The target is Hfq, an RNA-binding protein from Bacillota: MVKNLNLQDLFLNQIRRDGTPVTIFLLNGFQIKGFVRGFDNFTVVMDSDNKQQLIYKHAISTIIPLRAVNLNPEQDVE

The starting design is a 76-residue minibinder: SPLPILMFVTKESADKMIKIFEKLVKEYPGARILVAFDSGTNAETNSQKVYKKIAKHKKEHPETTVEFVKEVLAEQ

Backbone model:
């Protein structure tokens, strides 16, 4: 059962699908720059400079894509 | 076109988010900042706190575009 759909998940999914480079700010101000490889309800896997980092979603404050992303992934008609 | 940045604000994080917003405005001038609020857990107070602080800060940094996105799809 889908618990919640929110803008964070829509953003992460589009960034992951498009391979968009991203900078993620954590609540403590730390920045992680790289690519989103996957995520679930609680975690995000980032690939940053040939190393992978697991980040808890509740620690993410800001998602900054390097280029524009489409925020309507469910409404894309292929 | 402006770079979209998503800030996610929760009840617990409102004051921290304002500090991060101030950093983003300086580091990413011209960005389009989408401030998303978690309204499904009585987050309306967080929305007001963040909105008031960002609106005040925006007067000092008019080059940054801010959009408030109050969208939490489901709370169940």
């Amino acid at each position: 059962m889908v618990k919640n759909l929110n803008l964070q998940d829509l953003f992460l999914n589009q960034i992951r699908r498009d391979g968009t480079p991203v900078t993620i700010f954590l609540l403590n101000g730390f920045q992680i720059k790289g690519f989103v490889r996957g995520f679930d309800n609680f975690t995000v896997v980032m690939d940053s400079d040939n190393k992978q980092q697991l980040i808890y979603k509740h620690a993410i404050s800001t998602i900054i894509p390097l280029r524009a992303v489409n925020l309507n992934p469910e409404q894309d008609v292929e | 076109s402006p770079l979209p940045i998503l800030m996610f604000v929760t009840k617990e994080s409102a004051d921290k988010m304002i500090k991060i917003f101030e950093k983003l405005v300086k580091e990413y001038p011209g960005a389009r900042i989408l401030v998303a609020f978690d309204s499904g857990t009585n987050a309306e107070t967080n929305s007001q706190k963040v909105y008031k602080k960002i609106a005040k800060h925006k007067k000092e940094h008019p080059e940054t575009t801010v959009e408030f996105v109050k969208e939490v799809l489901a709370e169940q």

The site on Hfq combines a strand, S61 to P65, with helix residues L7, Q8, F11, L12 and K57 and loop residues including N6, L27, I60, R67 and V69. All structures and outcomes here are computed, not measured. Each variant mutates the incumbent, the best binder so far, and is compared with it.

## Variant 1

Q: What does A74L, a larger hydrophobic side chain in the binder's third helix, do?

A: It is predicted to be harmless, but brings no gain and is dropped. Neither design has a reliable placement on Hfq, leaving no contacts to compare.

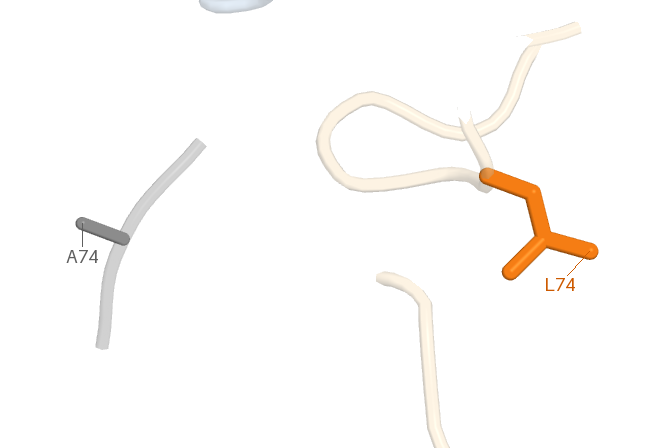
A74L, with the old binder laid onto the new pose, shows the old side chain in gray and the new in orange; target residues, blue in close-ups, are too distant to appear. In every panel, a dashed line is a polar contact in that particular model; the description keeps to bonds found in a majority of the models.

## Variant 2

Q: How does L3E+M17Q+L24F+E71N fare, spanning the opening loop and the first and third helices?

A: It is expected to hurt. Docking is uncertain before and after. Two hydrophobic side chains become polar, which may cost packing, but no single mutation can be blamed.

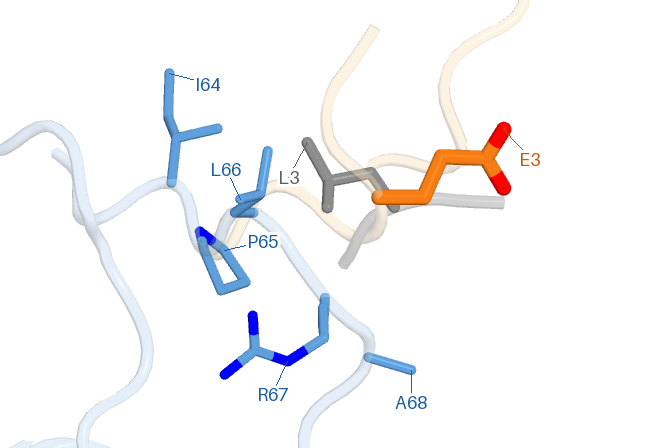
L3E beside target residues I64 to A68.

## Variant 3

Q: What about M17Q+L24F+E27Q+Y28V, in the first helix and the following loop?

A: This variant is inferior by the score, again without a settled pose. It shares M17Q+L24F with the previous variant, which casts suspicion on that pair without proving anything.

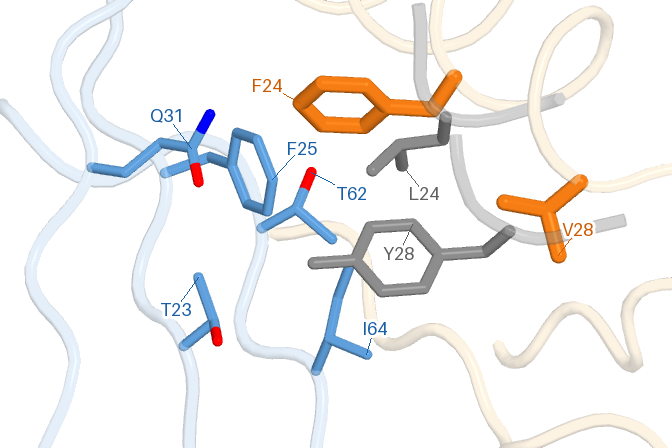
L24F and Y28V with target T23, F25, Q31, T62 and I64.

## Variant 4

Q: P4I+I5S+K23N+E71D alters the first strand and two helices. What follows?

A: The set is predicted to be harmful. Losing a rigid proline and a strand-favoring isoleucine could matter, but there are no dependable contacts to support that reading.

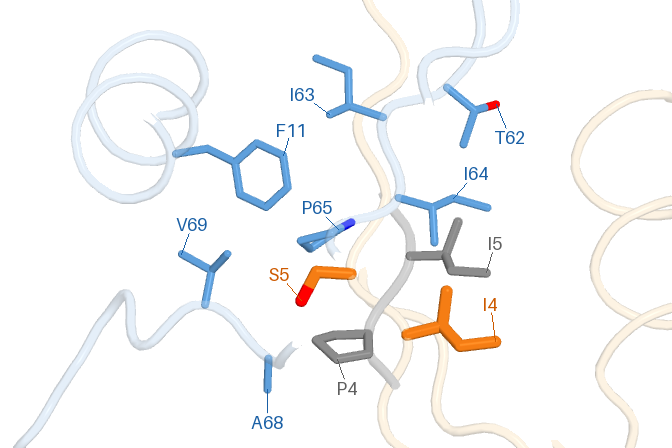
P4I and I5S near target F11, I63, I64 and P65.

## Variant 5

Q: What happens when L3F puts an aromatic ring in the opening loop?

A: The variant is about level by the score. Where the leucine had no clear placement, the phenylalanine rests against target I64 and P65. Those nonpolar partners suit a ring, yet the starting design remains the incumbent.

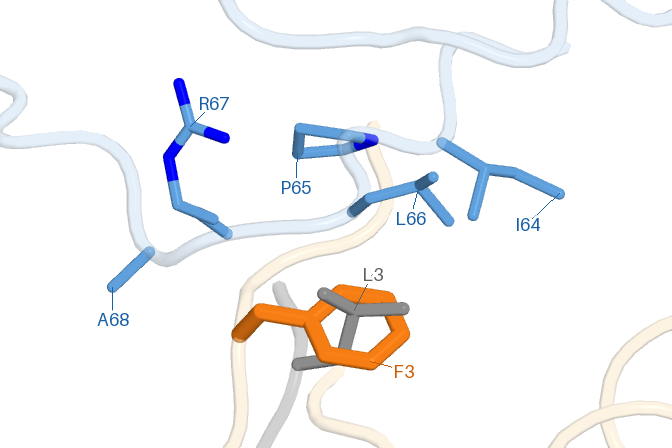
L3F alongside target residues I64 to A68.

## Variant 6

Q: K16R exchanges one positive side chain for another in the first helix. Does it matter?

A: It is predicted to be neutral and is not kept. The binder's position stays unresolved with either residue.

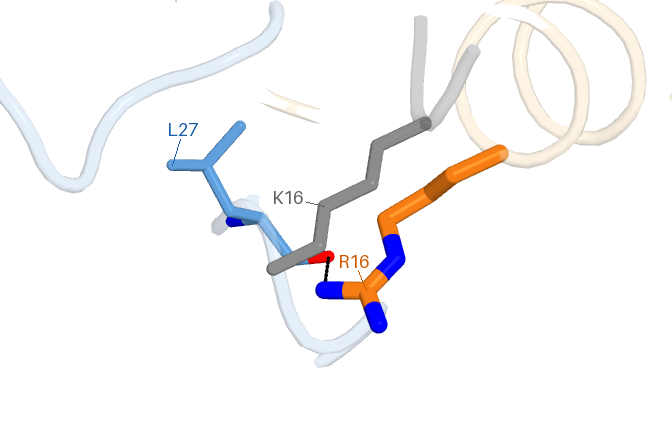
K16R with target L27.

## Variant 7

Q: How does E71M, removing a charge from the third helix, compare?

A: It is expected neither to help nor to hurt. The glutamate had no assignable partner, while methionine meets target L7, a reasonable hydrophobic match. A new contact need not make a better design, and the incumbent stays.

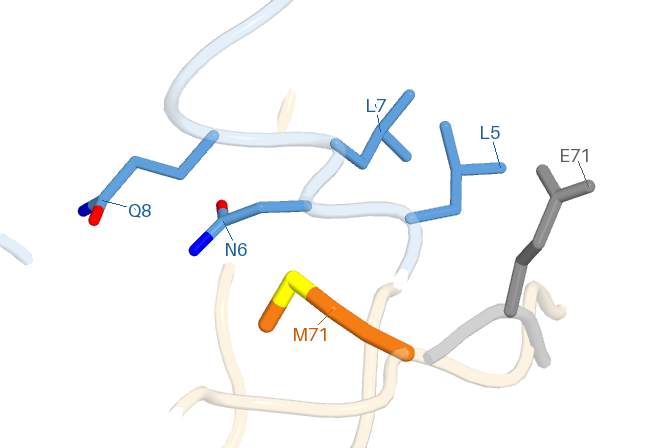
E71M near target L5, N6, L7 and Q8.

## Variant 8

Q: What if L6E brings a charge into the first strand?

A: The variant is expected to be a weaker binder. Neither version docks convincingly, but this lone mutation suggests that binder position 6 prefers a hydrophobic side chain to a carboxylate, which is costly to bury.

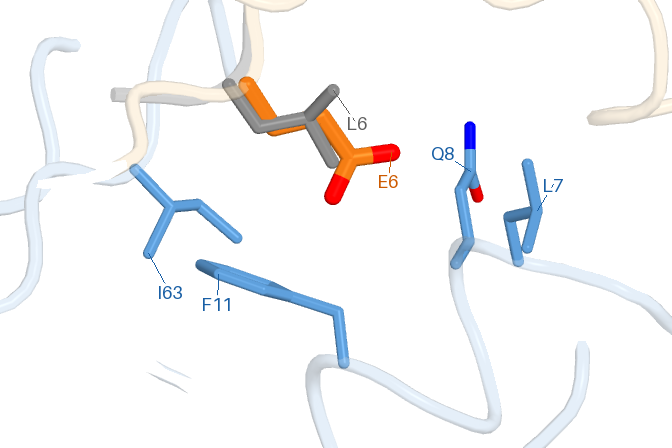
L6E with target L7, Q8, F11 and I63.

## Variant 9

Q: I5Y+L6F+F8V+V69A moves aromatic bulk along the first strand and trims the third helix. With what result?

A: It is predicted to be harmful, so the starting design stands. No trustworthy contacts explain why. The strand remains largely hydrophobic, so shape may matter too.

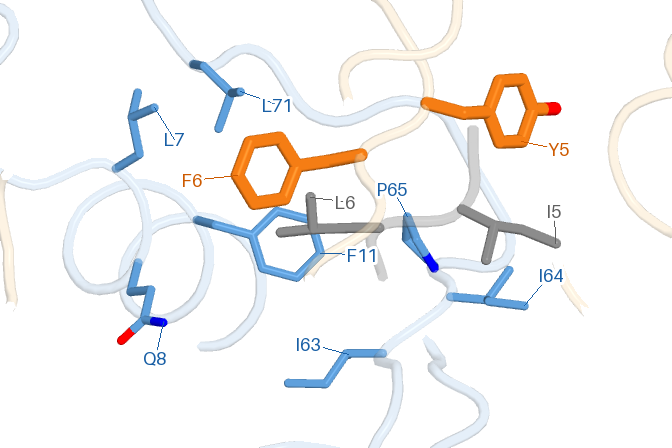
L6F and I5Y near target L7, F11, I63 and I64.

## Variant 10

Q: What comes of L24V, shortening a side chain in the first helix?

A: The modelled interface improves, and this variant becomes the incumbent. The previously unplaced binder now has a defined pose, with its V24 against target F25 and I64. A compact hydrophobic residue may let the helix settle over this nonpolar patch.

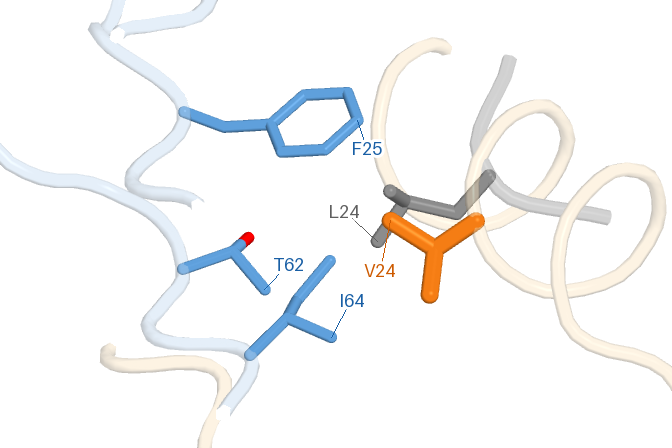
L24V with target F25, T62 and I64.

## Variant 11

Q: How does F8Q+K23W+V24T+R32F do, across the first two strands and first helix?

A: The modelled interface deteriorates sharply, and the pose becomes uncertain. In the incumbent, binder F8 forms a backbone hydrogen bond with target S61. Binder K23 and V24 both meet target F25, while binder R32 has no steady partner. Making positions 8 and 24 polar may undermine packing, though the added rings could also interfere.

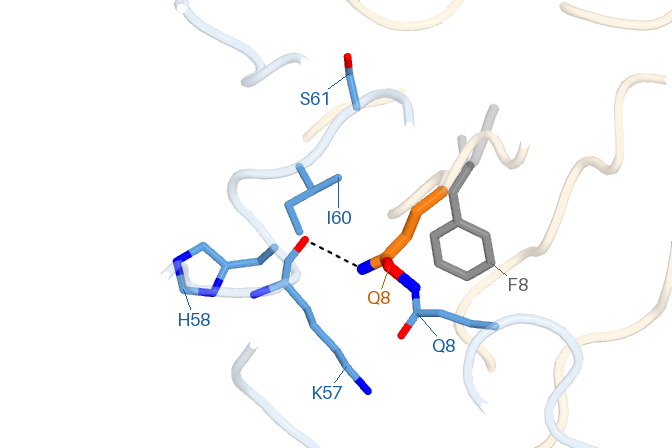
F8Q among target Q8, K57, H58, I60 and S61.

## Variant 12

Q: And L3E+I5M+F8N+Q76H, at both ends of the chain and in the first strand?

A: It is expected to be a much weaker binder, with no clear docking. Beforehand, binder L3 lies on target P65, L66 and R67, and binder I5 on target I64, while binder Q76 only grazes target N4. Since binder F8 changes too, disruption along the first strand seems likelier than an effect of the last residue.

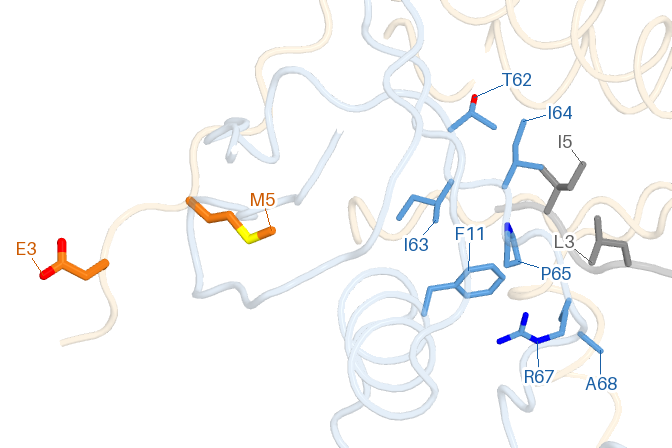
I5M and L3E, laid onto the earlier design's pose, near target I64, P65 and R67.

## Variant 13

Q: M7L swaps one hydrophobic residue for another in the first strand. What is the effect?

A: It is predicted to be very harmful and is rejected. Methionine leans on target T62, whereas with leucine the binder has no reliable placement. A branched side chain may fit less readily than flexible methionine in this particular pose.

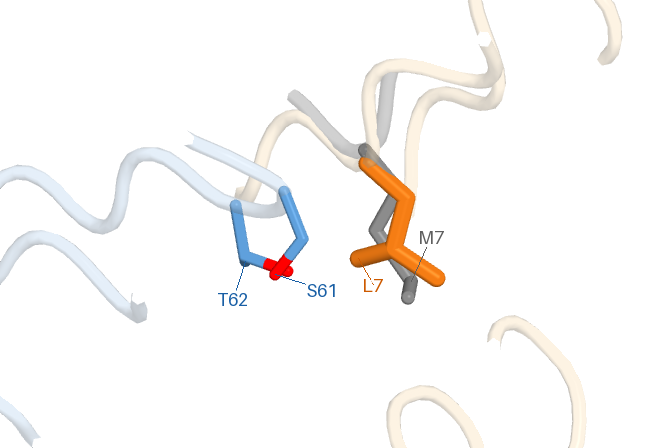
M7L with target S61 and T62.

## Variant 14

Q: What does the charge reversal E12K do in the first helix?

A: It is predicted to be harmless, without displacing the incumbent. Glutamate only brushes target H58, and lysine finds no lasting partner, so that contact probably contributes little.

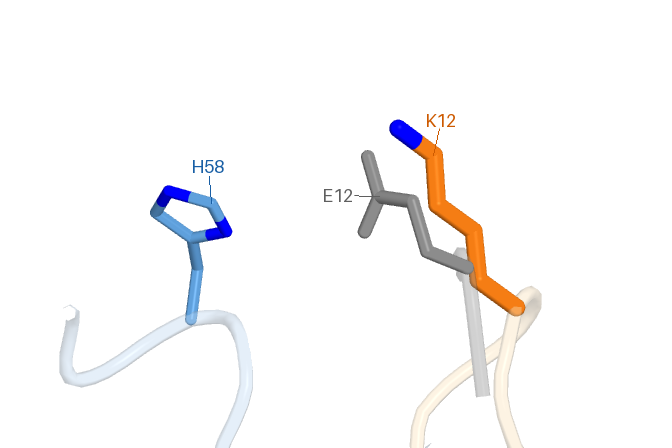
E12K with target H58.

## Variant 15

Q: Where does I5F+M7E+Y28F+R32E, in the first two strands and a loop, leave the design?

A: It is far inferior by the score and loses its defined pose. In the incumbent, binder I5 and Y28 both contact target I64, and binder M7 meets target T62. Reshaping that cluster while adding negative charge plausibly spoils the fit, but the effects cannot be separated.

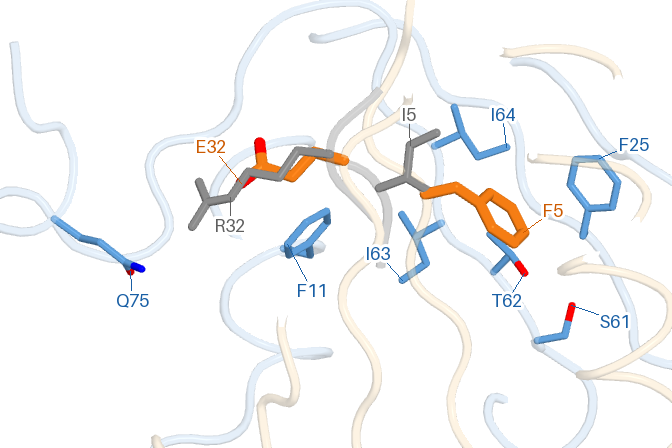
I5F and R32E, laid onto the earlier design's pose, with target F11, S61 to I64 and Q75.

## Variant 16

Q: K16Q+N42Q+K56R+E71K changes polar residues in all three helices and the third strand. How does it fare?

A: The set is expected to help, and joins L24V in the incumbent. Binder K16 merely skimmed target L27, but Q16 hydrogen-bonds to the backbone of target L27 and N28, a job that suits its amide. Binder K71 gains a faint contact with target N6, while positions 42 and 56 still lack steady partners. Binder V24 lets go of target I64. The new hydrogen bonds are a plausible cause, although K16Q is not tested alone.

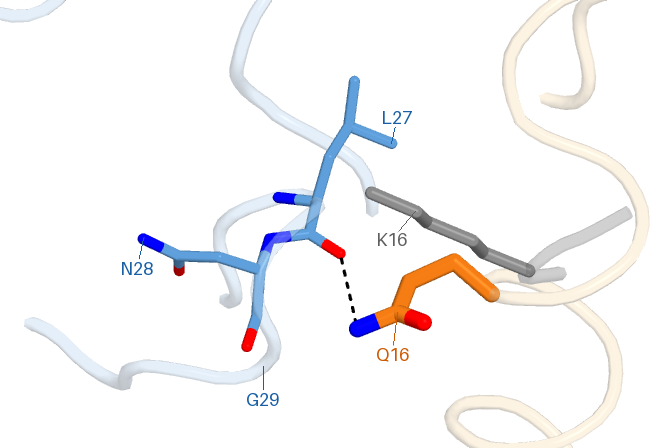
K16Q beside target L27, N28 and G29.

## Variant 17

Q: What about L6I+F8L+V24I+L73Q, in the first strand and the first and third helices?

A: The modelled interface deteriorates greatly, leaving no dependable pose, and the incumbent holds. Beforehand, binder L6 sits against target L7 and F11, and binder F8 against target Q8, while their backbones pair with target I63 and S61. Binder V24 meets target F25, and binder L73 scarcely reaches target V2 and L5. Positions 6, 8 and 24 all stay hydrophobic, so size and branching may be at issue, though L73Q could contribute.

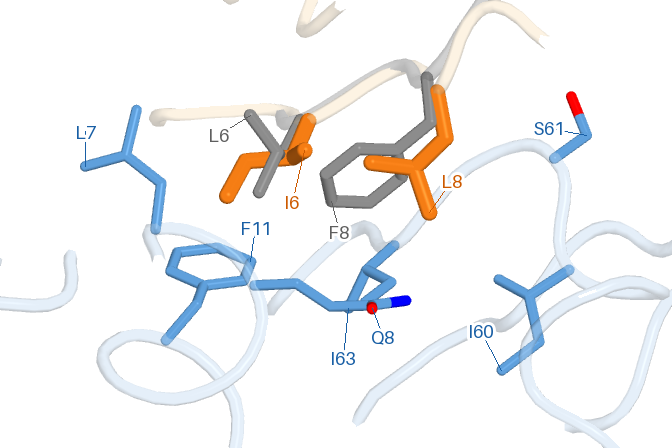
L6I and F8L with target L7, Q8, F11, I60, S61 and I63.

## Variant 18

Q: M7L+S39D+S47D+V66K combines a first-strand swap with new charges in loops and the third helix. What happens?

A: The variant is expected to be a much stronger binder and becomes the incumbent. Binder residue 7 goes from packing against target T62 to lightly touching target S61 and T62. The other mutated positions have no steady target contact before or after.

The pose shifts, however. Binder P4 gains target P65 and V69, and binder L6 trades target L7 for L12. Binder Q16 loses its bond to target N28, and binder I20 leaves target F25. The new hydrophobic packing may outweigh these losses, but the contacts do not reveal which mutation drives the shift. M7L alone is predicted to be very harmful in an earlier incumbent, so its effect appears to depend on context.

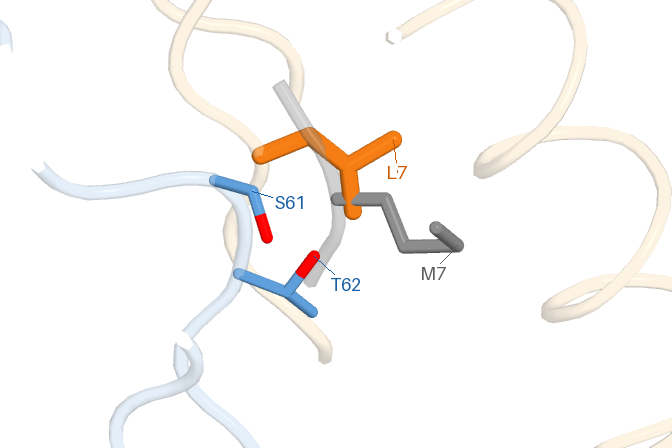
M7L beside target S61 and T62.

## What Hfq asks of a binder

The best design overall carries M7L+K16Q+L24V+S39D+N42Q+S47D+K56R+V66K+E71K and has a confidently predicted interface.

Its sequence is: SPLPILLFVTKESADQMIKIFEKVVKEYPGARILVAFDDGTQAETNDQKVYKKIARHKKEHPETTKEFVKKVLAEQ

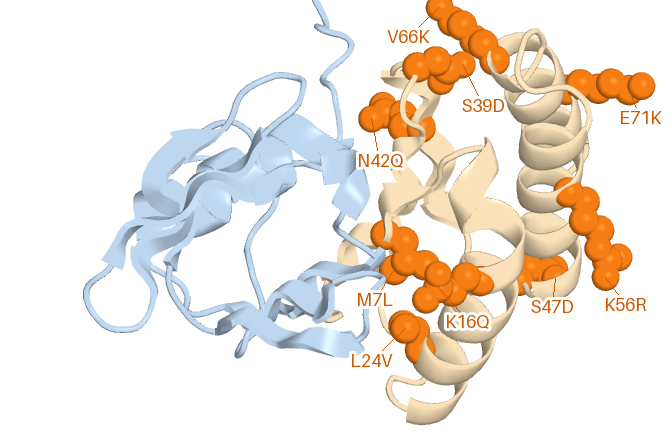
The whole final complex, with Hfq pale blue, the binder pale orange and side chains that differ from the start as orange spheres.

The predictions favor a binder strand that pairs with Hfq's strand, through backbone hydrogen bonds from binder L6 to target I63 and from binder F8 to target S61. Hydrophobic side chains surround this pairing. Leucine at 6 contacts target Q8, F11, L12 and I63, and phenylalanine at 8 contacts target Q8, K57, I60 and I63. Binder L3, P4, I5 and Y28 together cover target I64, P65, R67 and V69, while binder L34 meets target L7 and F11.

Around this core, the favored design uses glutamines to reach Hfq's backbone: binder Q16 bonds to target L27, and binder Q42, in the final model, to target L7. Valine at binder position 24 is the only mutation predicted to help on its own, although it is not among the final contacts.

The predictions argue against glutamate at binder position 6 and, less directly because those mutations come in groups, against polar or smaller residues at 8, glutamate at 3, replacing isoleucine at 5 and extra bulk at 24. They favor keeping the strand's hydrophobic shape and judging even a mild swap, such as that at position 7, in the context of the whole binder.